# Shaping a minibinder against ribosomal protein uS8

This site on small ribosomal subunit protein uS8 from Termititenax poses a problem of mixed chemistry. A helix runs through a glycine-containing turn into a strand, leaving a valine and a phenylalanine exposed among polar groups, with a second loop nearby. Any partner has to cover greasy surface while compensating the polar atoms it takes away from water.

The target sequence is: MATTDSLGDMLTIIRNGSSVGFKQVEMPFSKLRQAVLNVMKREGFIGEVESYQKEGTPHYYLKVTLKYGPAGEKVLHHLERLSKPGRRVYLPKDKIPRVRNGYGTIVLTTPKGVLSGKEARLKKIGGEAICRMW

The starting binder, 74 residues long, is: MKKLTEEEIEEAAEEAVEALRAKDEKKLAEISKRLAEAIGMEPIIDPAILKANVDPEKYGRLLRIALRNARKNQ

Backbone model:
């Protein structure tokens, strides 16, 4: 089955890999996927994010290092896709929620880039709500 | 071996479940190394996950899914 380039597929790969203790997962490259992953890294939910061209193909991939606590506990407890094809979720700057009273993060696409909820509030800009996590 | 067969995925999942029930960190590390060599990613499974109080049966089901997804990207 061909893999789609949707954000939903990426989030599933990360959620499943984290649940089984994978140290790393891979998915096809897109600028949007990379940008969302960079927010997740900045917020402390994942480790390193790398891109590379798979030998023998013209295709680029992202390699994501997953995070765990010292006793093997999950860092990423919940990862939920918000805006979907057919049901978009757009949040104005004044309505960006605080996830889990600040312990979690929401990710938005905005005219100024892919930002966390905290970053979007600081820049006073709204956007499309991509996913949330804690 | 460049690509995991369905039978190899099932065997690895069953072995991982048994290792989790026995809390056998050494066995889980051996399985992880074998899978990492087959998929070309190292390491795949951090044995510290044994301490996360995971349900072995649920883990086995999720591991099968995760390995099939990893195989698709080979």
């Amino acid at each position: 089955m061909a893999t789609t380039d949707s954000l939903g597929d990426m989030l599933t790969i990360i959620r499943n890999g984290s649940s089984v203790g994978f140290k790393q997962v891979e998915m096809p490259f897109s600028k949007l996927r990379q940008a969302v992953l960079n927010v997740m890294k900045r917020e402390g939910f994942i480790g390193e994010v790398e891109s590379y061209q798979k030998e023998g193909t013209p295709h680029y991939y992202l390699k994501v290092t997953l995070k765990y606590g010292p006793a093997g506990e999950k860092v990423l407890h919940h990862l939920e896709r918000l805006s979907k094809p057919g049901r978009r979720v757009y949040l104005p700057k004044d309505k960006i929620p605080r996830v889990r009273n600040g312990y979690g993060t929401i990710v938005l696409t905005t005219p100024k880039g892919v930002l966390s909820g905290k970053e979007a509030r600081l820049k006073k800009i709204g956007g499309e709500a991509i996913c949330r996590m804690w | 071996m460049k690509k995991l067969t369905e039978e190899e995925i099932e065997e690895a999942a069953e072995e991982a479940v048994e290792a989790l029930r026995a809390k056998d960190e050494k066995k889980l590390a051996e399985i992880s190394k074998r899978l990492a060599e087959a998929i070309g990613m190292e390491p795949i499974i951090d044995p510290a996950i044994l301490k996360a109080n995971v349900d072995p049966e649920k883990y086995g089901r999720l591991l099968r899914i995760a390995l099939r997804n990893a195989r698709k990207n080979q």

All structures and outcomes here are computed rather than measured, with each effect drawn from a comparison of predicted interfaces.

At the start, the binder loop from M41 to D46 lies along the target's turn and strand, while binder helix 4 covers target V20 and F22. Each mutant is built on the best design so far, the incumbent, and compared with it.

## 1. A12L, I44A, I49V and N73Q

This mutant's predicted binding outperforms the starting design's. In the binder loop, A44 gives up packing against target F22 but keeps the main-chain hydrogen bond to target K23. V49 in helix 3 settles against target G21 and Y68, where isoleucine only grazed the glycine, and binder D46 also reaches that tyrosine. Q73 in helix 4 trades hydrogen bonds with target E26 and K54 for packing against E26, while position 12 in helix 1 stays off the interface. No single swap can take the credit, and all four carry forward.

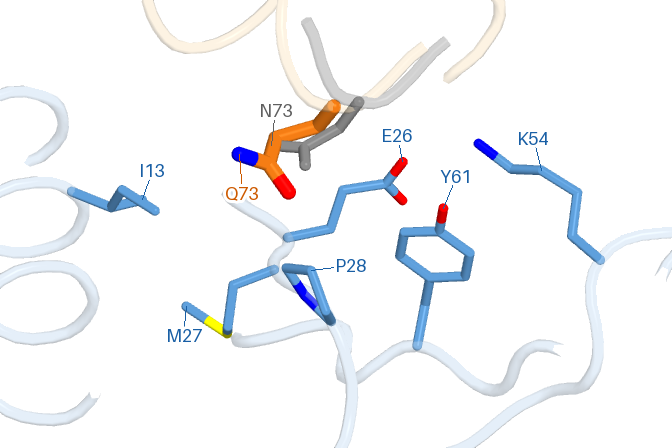
N73Q is shown near target E26, K54 and Y61, with the old side chain gray, the new one orange and target residues blue. The close-ups each come from a single predicted structure, whose polar contacts are dashed; the text goes by what most predictions agree on, which may be fewer bonds.

## 2. D46E, Y59L, L63M and I65V

In predicted binding, this set is a step backward. E46 keeps the loop's contacts with target G21 and Y68, so suspicion falls on helix 4. There L59 cannot make tyrosine's hydrogen bond to the target V20 backbone, M63 lets go of target V20 and F22, and V65 no longer brushes target N16. Binder A66 also leaves target V20, and new packing by binder L62 apparently cannot compensate. The incumbent stays.

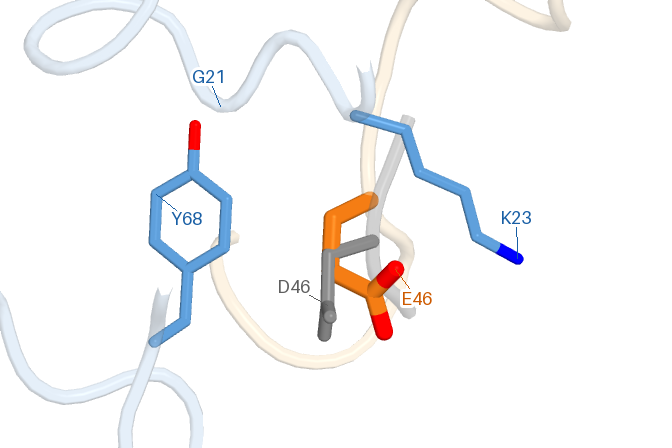
D46E is shown with target G21, K23 and Y68.

## 3. E42L, Y59E, L63I and L67D

With these swaps in place, the modelled binder falls far short of the incumbent and has no reliable placement on the target. Loop residue E42 only skimmed target Q24, but the other three, all in helix 4, faced target V20 or F22. Bringing carboxylates to that greasy patch is a plausible cause, though the swaps cannot be separated. None is kept.

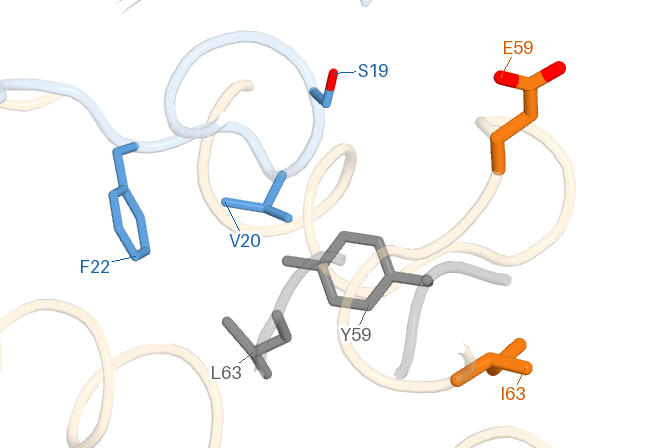
Y59E and L63I are laid onto the incumbent's pose beside target S19, V20 and F22.

## 4. S32T

The binder with S32T is a stronger predicted hit and becomes the incumbent. Position 32 lies in helix 2, and neither serine nor threonine makes a lasting contact with the target, so the contacts do not explain the gain.

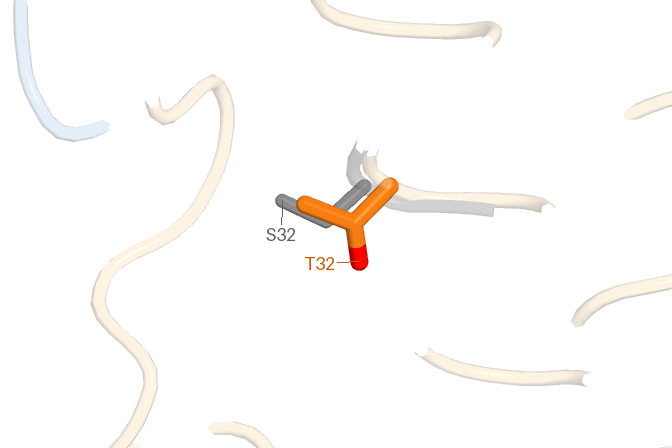
S32T is shown with no target residue near enough to draw.

## 5. I65K

With I65K, computed affinity improves, and the swap carries forward. Old and new side chains alike only graze target N16 from helix 4. Lysine may suit a wet interface rim better than isoleucine does, but no new contact accounts for the result.

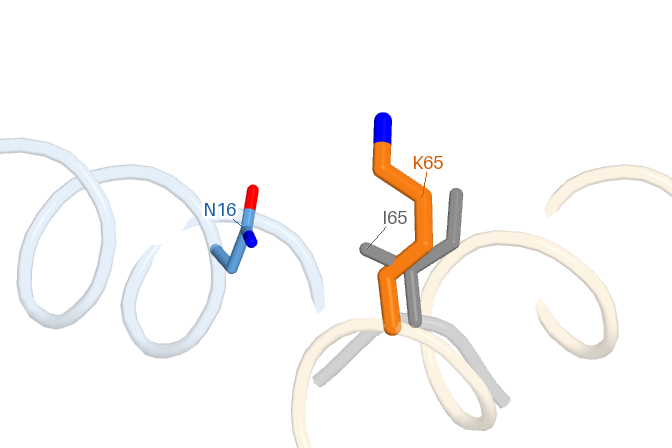
I65K is shown beside target N16.

## 6. Y59L

Y59L is expected to weaken binding severely and is dropped. From helix 4, the tyrosine both rests against target V20 and hydrogen-bonds to its backbone. Leucine offers neither the reach nor the hydroxyl, and the mutant docks with no certainty. The same swap still allowed a pose in mutant 2, on a different background, but both results suggest that hydrophobicity alone is insufficient here.

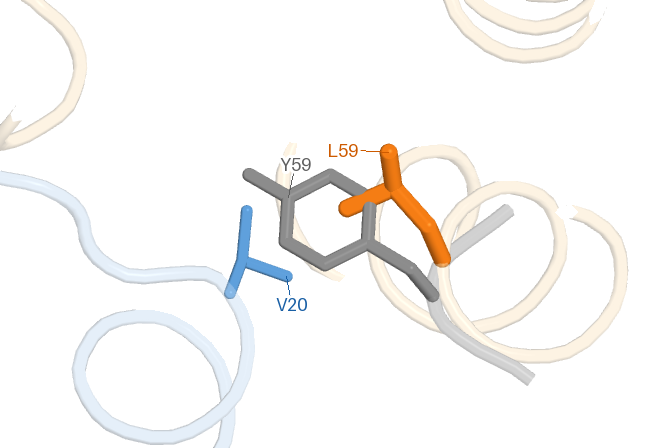
Y59L is shown beside target V20.

## 7. I45A

The I45A mutant's predicted binding underperforms the incumbent's by a wide margin. This loop isoleucine lies against target G21 and F22, and trimming it to a methyl leaves no dependable pose. Its bulk probably seals the target's turn, where glycine allows a close approach. Isoleucine stays.

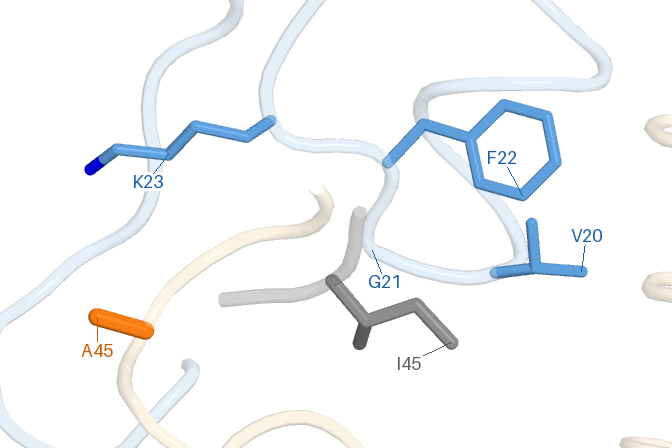
I45A is laid onto the incumbent's pose near target V20, G21, F22 and K23.

## 8. A66M

For computed binding, A66M is a long step backward and is discarded. The helix 4 alanine sits against target N16 and F22, whereas methionine keeps only F22. Binder L62 gains packing against target N16 and V20, but binder P43 loses its contact with target K23, as does the salt bridge that binder D46 now makes in the incumbent. Binder A48 also leaves target A71. The longer side chain seems to lever the binder out of position.

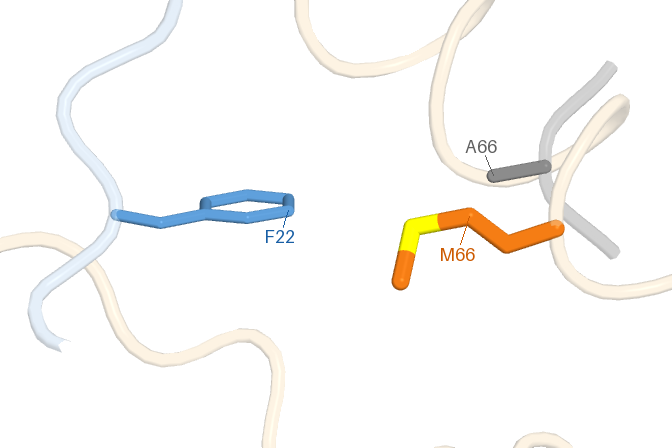
A66M is shown with target F22, the old binder laid onto the new pose.

## 9. D46W

With D46W in place, the binder is predicted to fall far below the incumbent. The loop aspartate shares a main-chain hydrogen bond with target G21, pairs with the charge of target K23 and touches target Y68. Tryptophan holds none of these, and binder P43 and A48 lose their packing too. A large neutral ring probably cannot fit this polar corner, and aspartate stays.

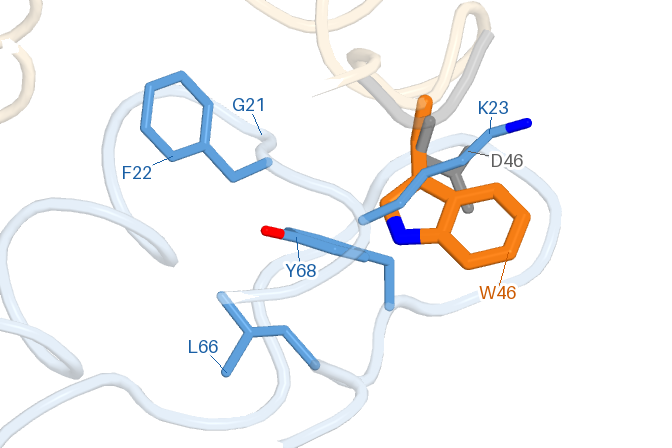
D46W is shown among target G21, F22, K23, L66 and Y68.

## 10. D46G

The binder with D46G is a far weaker predicted hit and is set aside. Glycine loses all of aspartate's contacts, even the main-chain bond it could in principle make. Binder A44 also loses its bond to target K23, and binder I45 slides from target F22 to Y68. Since crowding cannot be the cause here, the aspartate likely helps hold the whole loop in register.

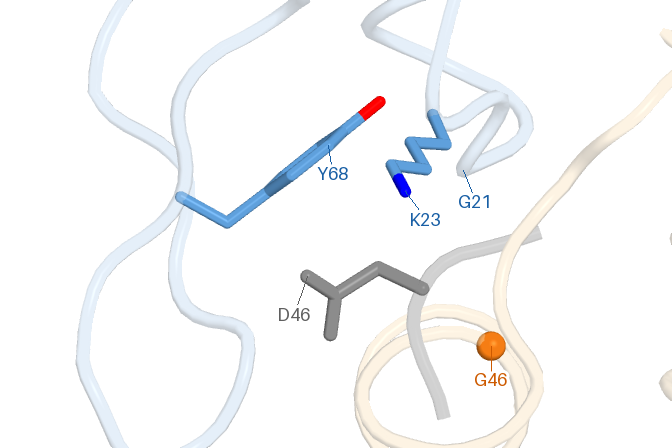
D46G is shown with target G21, K23 and Y68.

## 11. I39V

After I39V, computed affinity worsens, so the incumbent stands. The isoleucine reaches from helix 2 to target F22, and valine, one carbon shorter, apparently cannot span the gap. Farther away, the backbone of binder Q73 loses a hydrogen bond to target K54 that is present in the current incumbent.

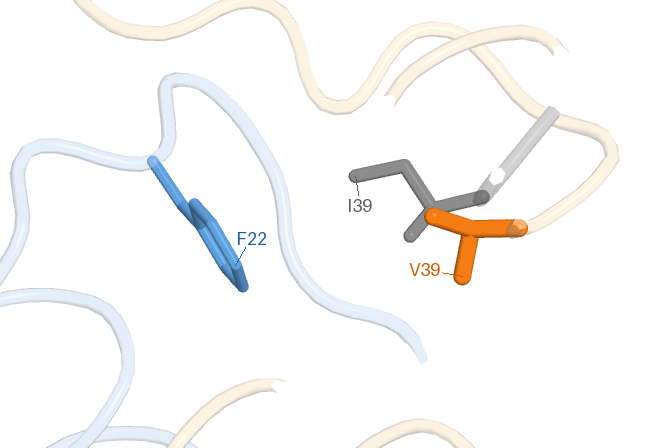
I39V is shown beside target F22.

## 12. L63F

L63F is expected to weaken binding sharply and is not kept. The helix 4 leucine bridges target V20 and F22, while phenylalanine touches only V20. Binder I39 comes off target F22, binder I45 comes off target G21, and the salt bridge from binder D46 breaks. The rigid ring is probably the wrong shape for this closely packed cluster.

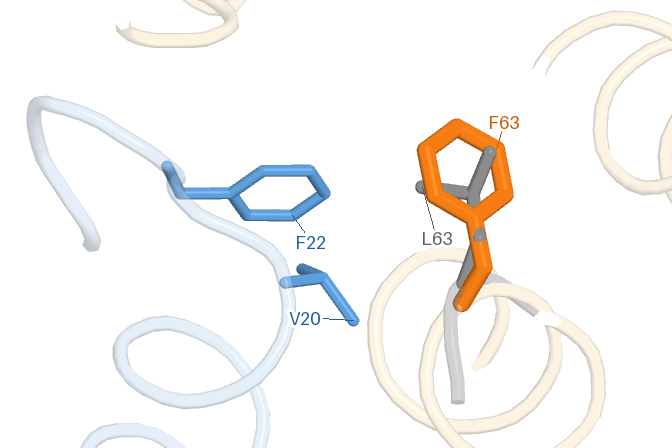
L63F is shown with target V20 and F22.

## 13. A44M

The A44M mutant greatly underperforms the incumbent in predicted binding. Methionine keeps the loop's main-chain bond to target K23 and adds packing against target F22. However, binder I39 loses that same ring, binder D46 loses its salt bridge, and binder A48 leaves target A71. Bulk here seems to compete with better contacts, which would also fit the removal of isoleucine in mutant 1. Alanine stays.

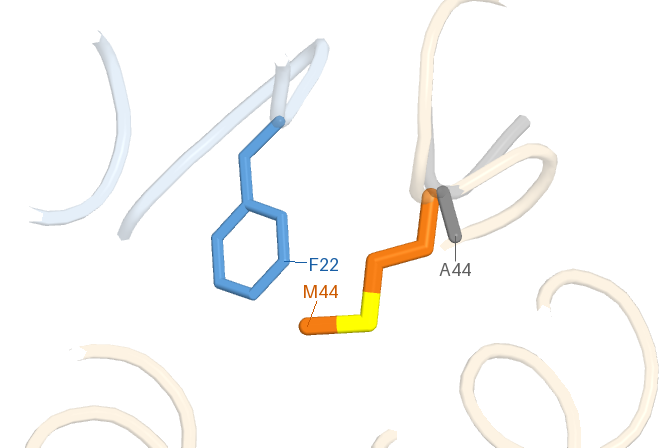
A44M is shown beside target F22.

## 14. A66L

In terms of modelled binding, A66L is a large step backward and is rejected. Alanine tucks helix 4 against target N16 and F22, but with leucine no trustworthy complex emerges. Taken with the methionine result, this suggests that there is room for only a small side chain.

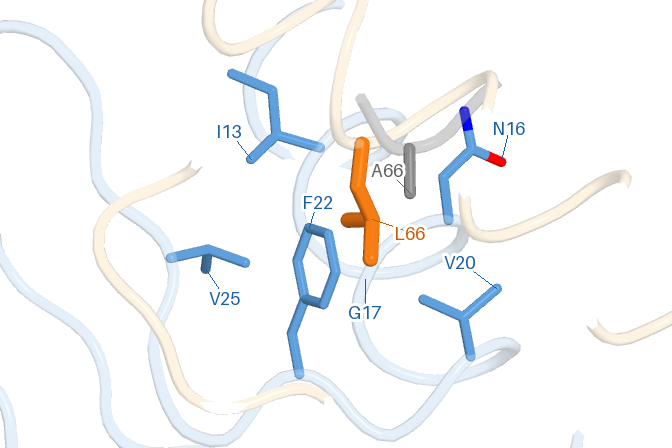
A66L is laid onto the incumbent's pose among target N16, G17, V20 and F22.

## 15. L63E

With L63E in place, predicted binding drops far below the incumbent's, and the binder's position becomes uncertain. Glutamate would put a charge where the helix 4 leucine covers target V20 and F22, presumably shedding water with no partner in return. Leucine stays.

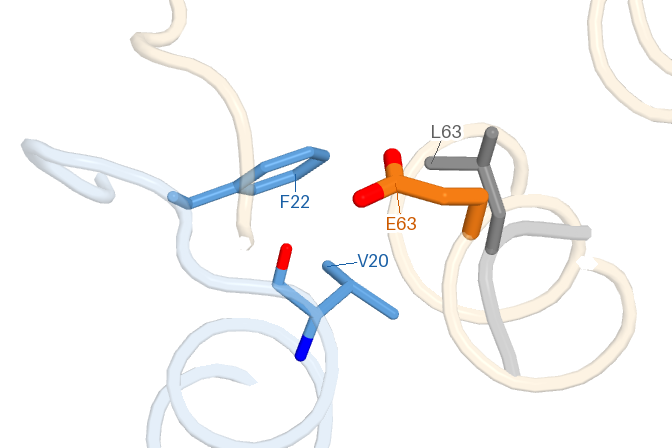
L63E is laid onto the incumbent's pose beside target V20 and F22.

## 16. A52K

The binder with A52K is a predicted hit comparable to the incumbent. In the loop after helix 3, alanine hardly reaches target A71, whereas lysine lies against target G72 and hydrogen-bonds to its backbone. The cost of ordering a flexible, well-hydrated side chain may cancel the benefit. The swap is not carried forward.

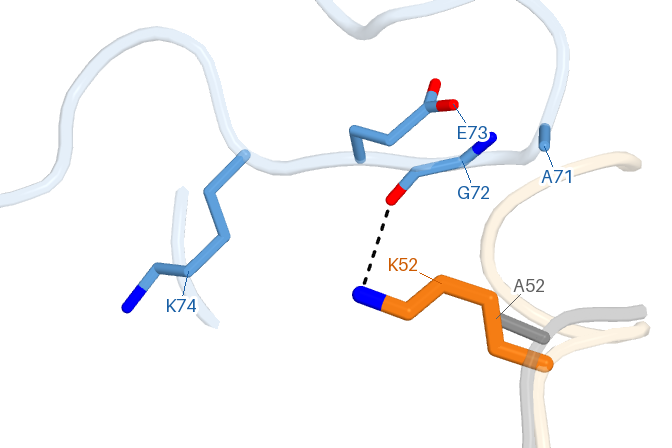
A52K is shown with target A71, G72, E73 and K74.

## 17. I39N, Y59G, L62W and L67I

With this set, computed affinity worsens greatly, and no credible pose remains. I39N makes the helix 2 contact with target F22 polar, and Y59G removes the side chain that holds target V20. Also in helix 4, L62W and L67I alter residues that only skimmed the target. Earlier single swaps make positions 39 and 59 the likely culprits, but this mutant cannot apportion blame. The incumbent stands.

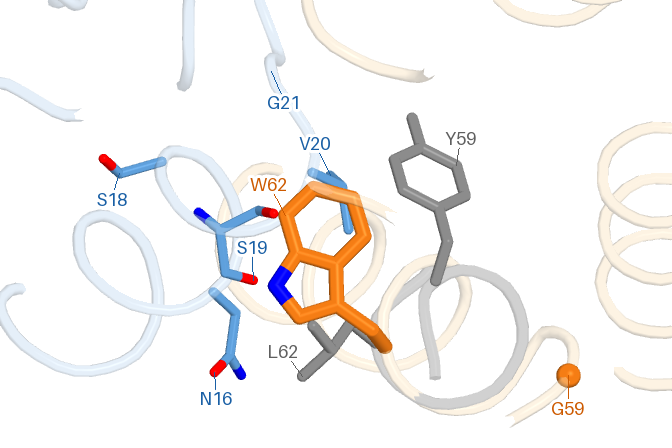
L62W and Y59G are laid onto the incumbent's pose near target N16, S19, V20 and G21.

## The best design and what the target wants

The best design is mutant 5, which carries A12L, S32T, I44A, I49V, I65K and N73Q. It is predicted to bind far better than the start, and its interface is modelled with confidence.

Its sequence is: MKKLTEEEIEELAEEAVEALRAKDEKKLAEITKRLAEAIGMEPAIDPAVLKANVDPEKYGRLLRKALRNARKQQ

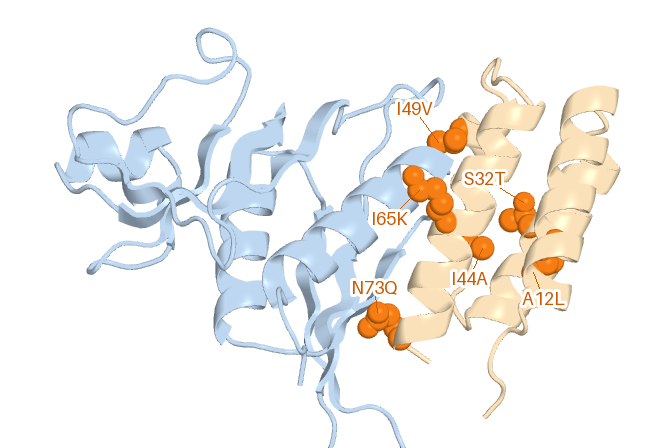
The final complex shows the target in pale blue and the binder in pale orange, with side chains that differ from the start as orange spheres.

The predictions favor a closely fitted hydrophobic cup around target V20 and F22. On the binder, that means isoleucines at 39 and 45, leucine at 63, a small alanine at 66, and a tyrosine at 59 that both packs and hydrogen-bonds. Beside the cup, they favor a loop that pairs its backbone with target G21 and K23, with alanine at binder position 44 and an aspartate at 46 to meet the target lysine. Binder V49 against target Y68 and binder N69 against target I13 and N16 extend the modelled interface, though neither is tested alone. Binder T32 and K65 are favored for reasons the contacts do not reveal.

The predictions disfavor charge within the cup, shortening the side chains that line it, extra bulk at binder positions 44, 63 and 66, and either tryptophan or glycine at 46. An added contact seems to be worth little at the rim, and costly when it displaces the packing around target F22.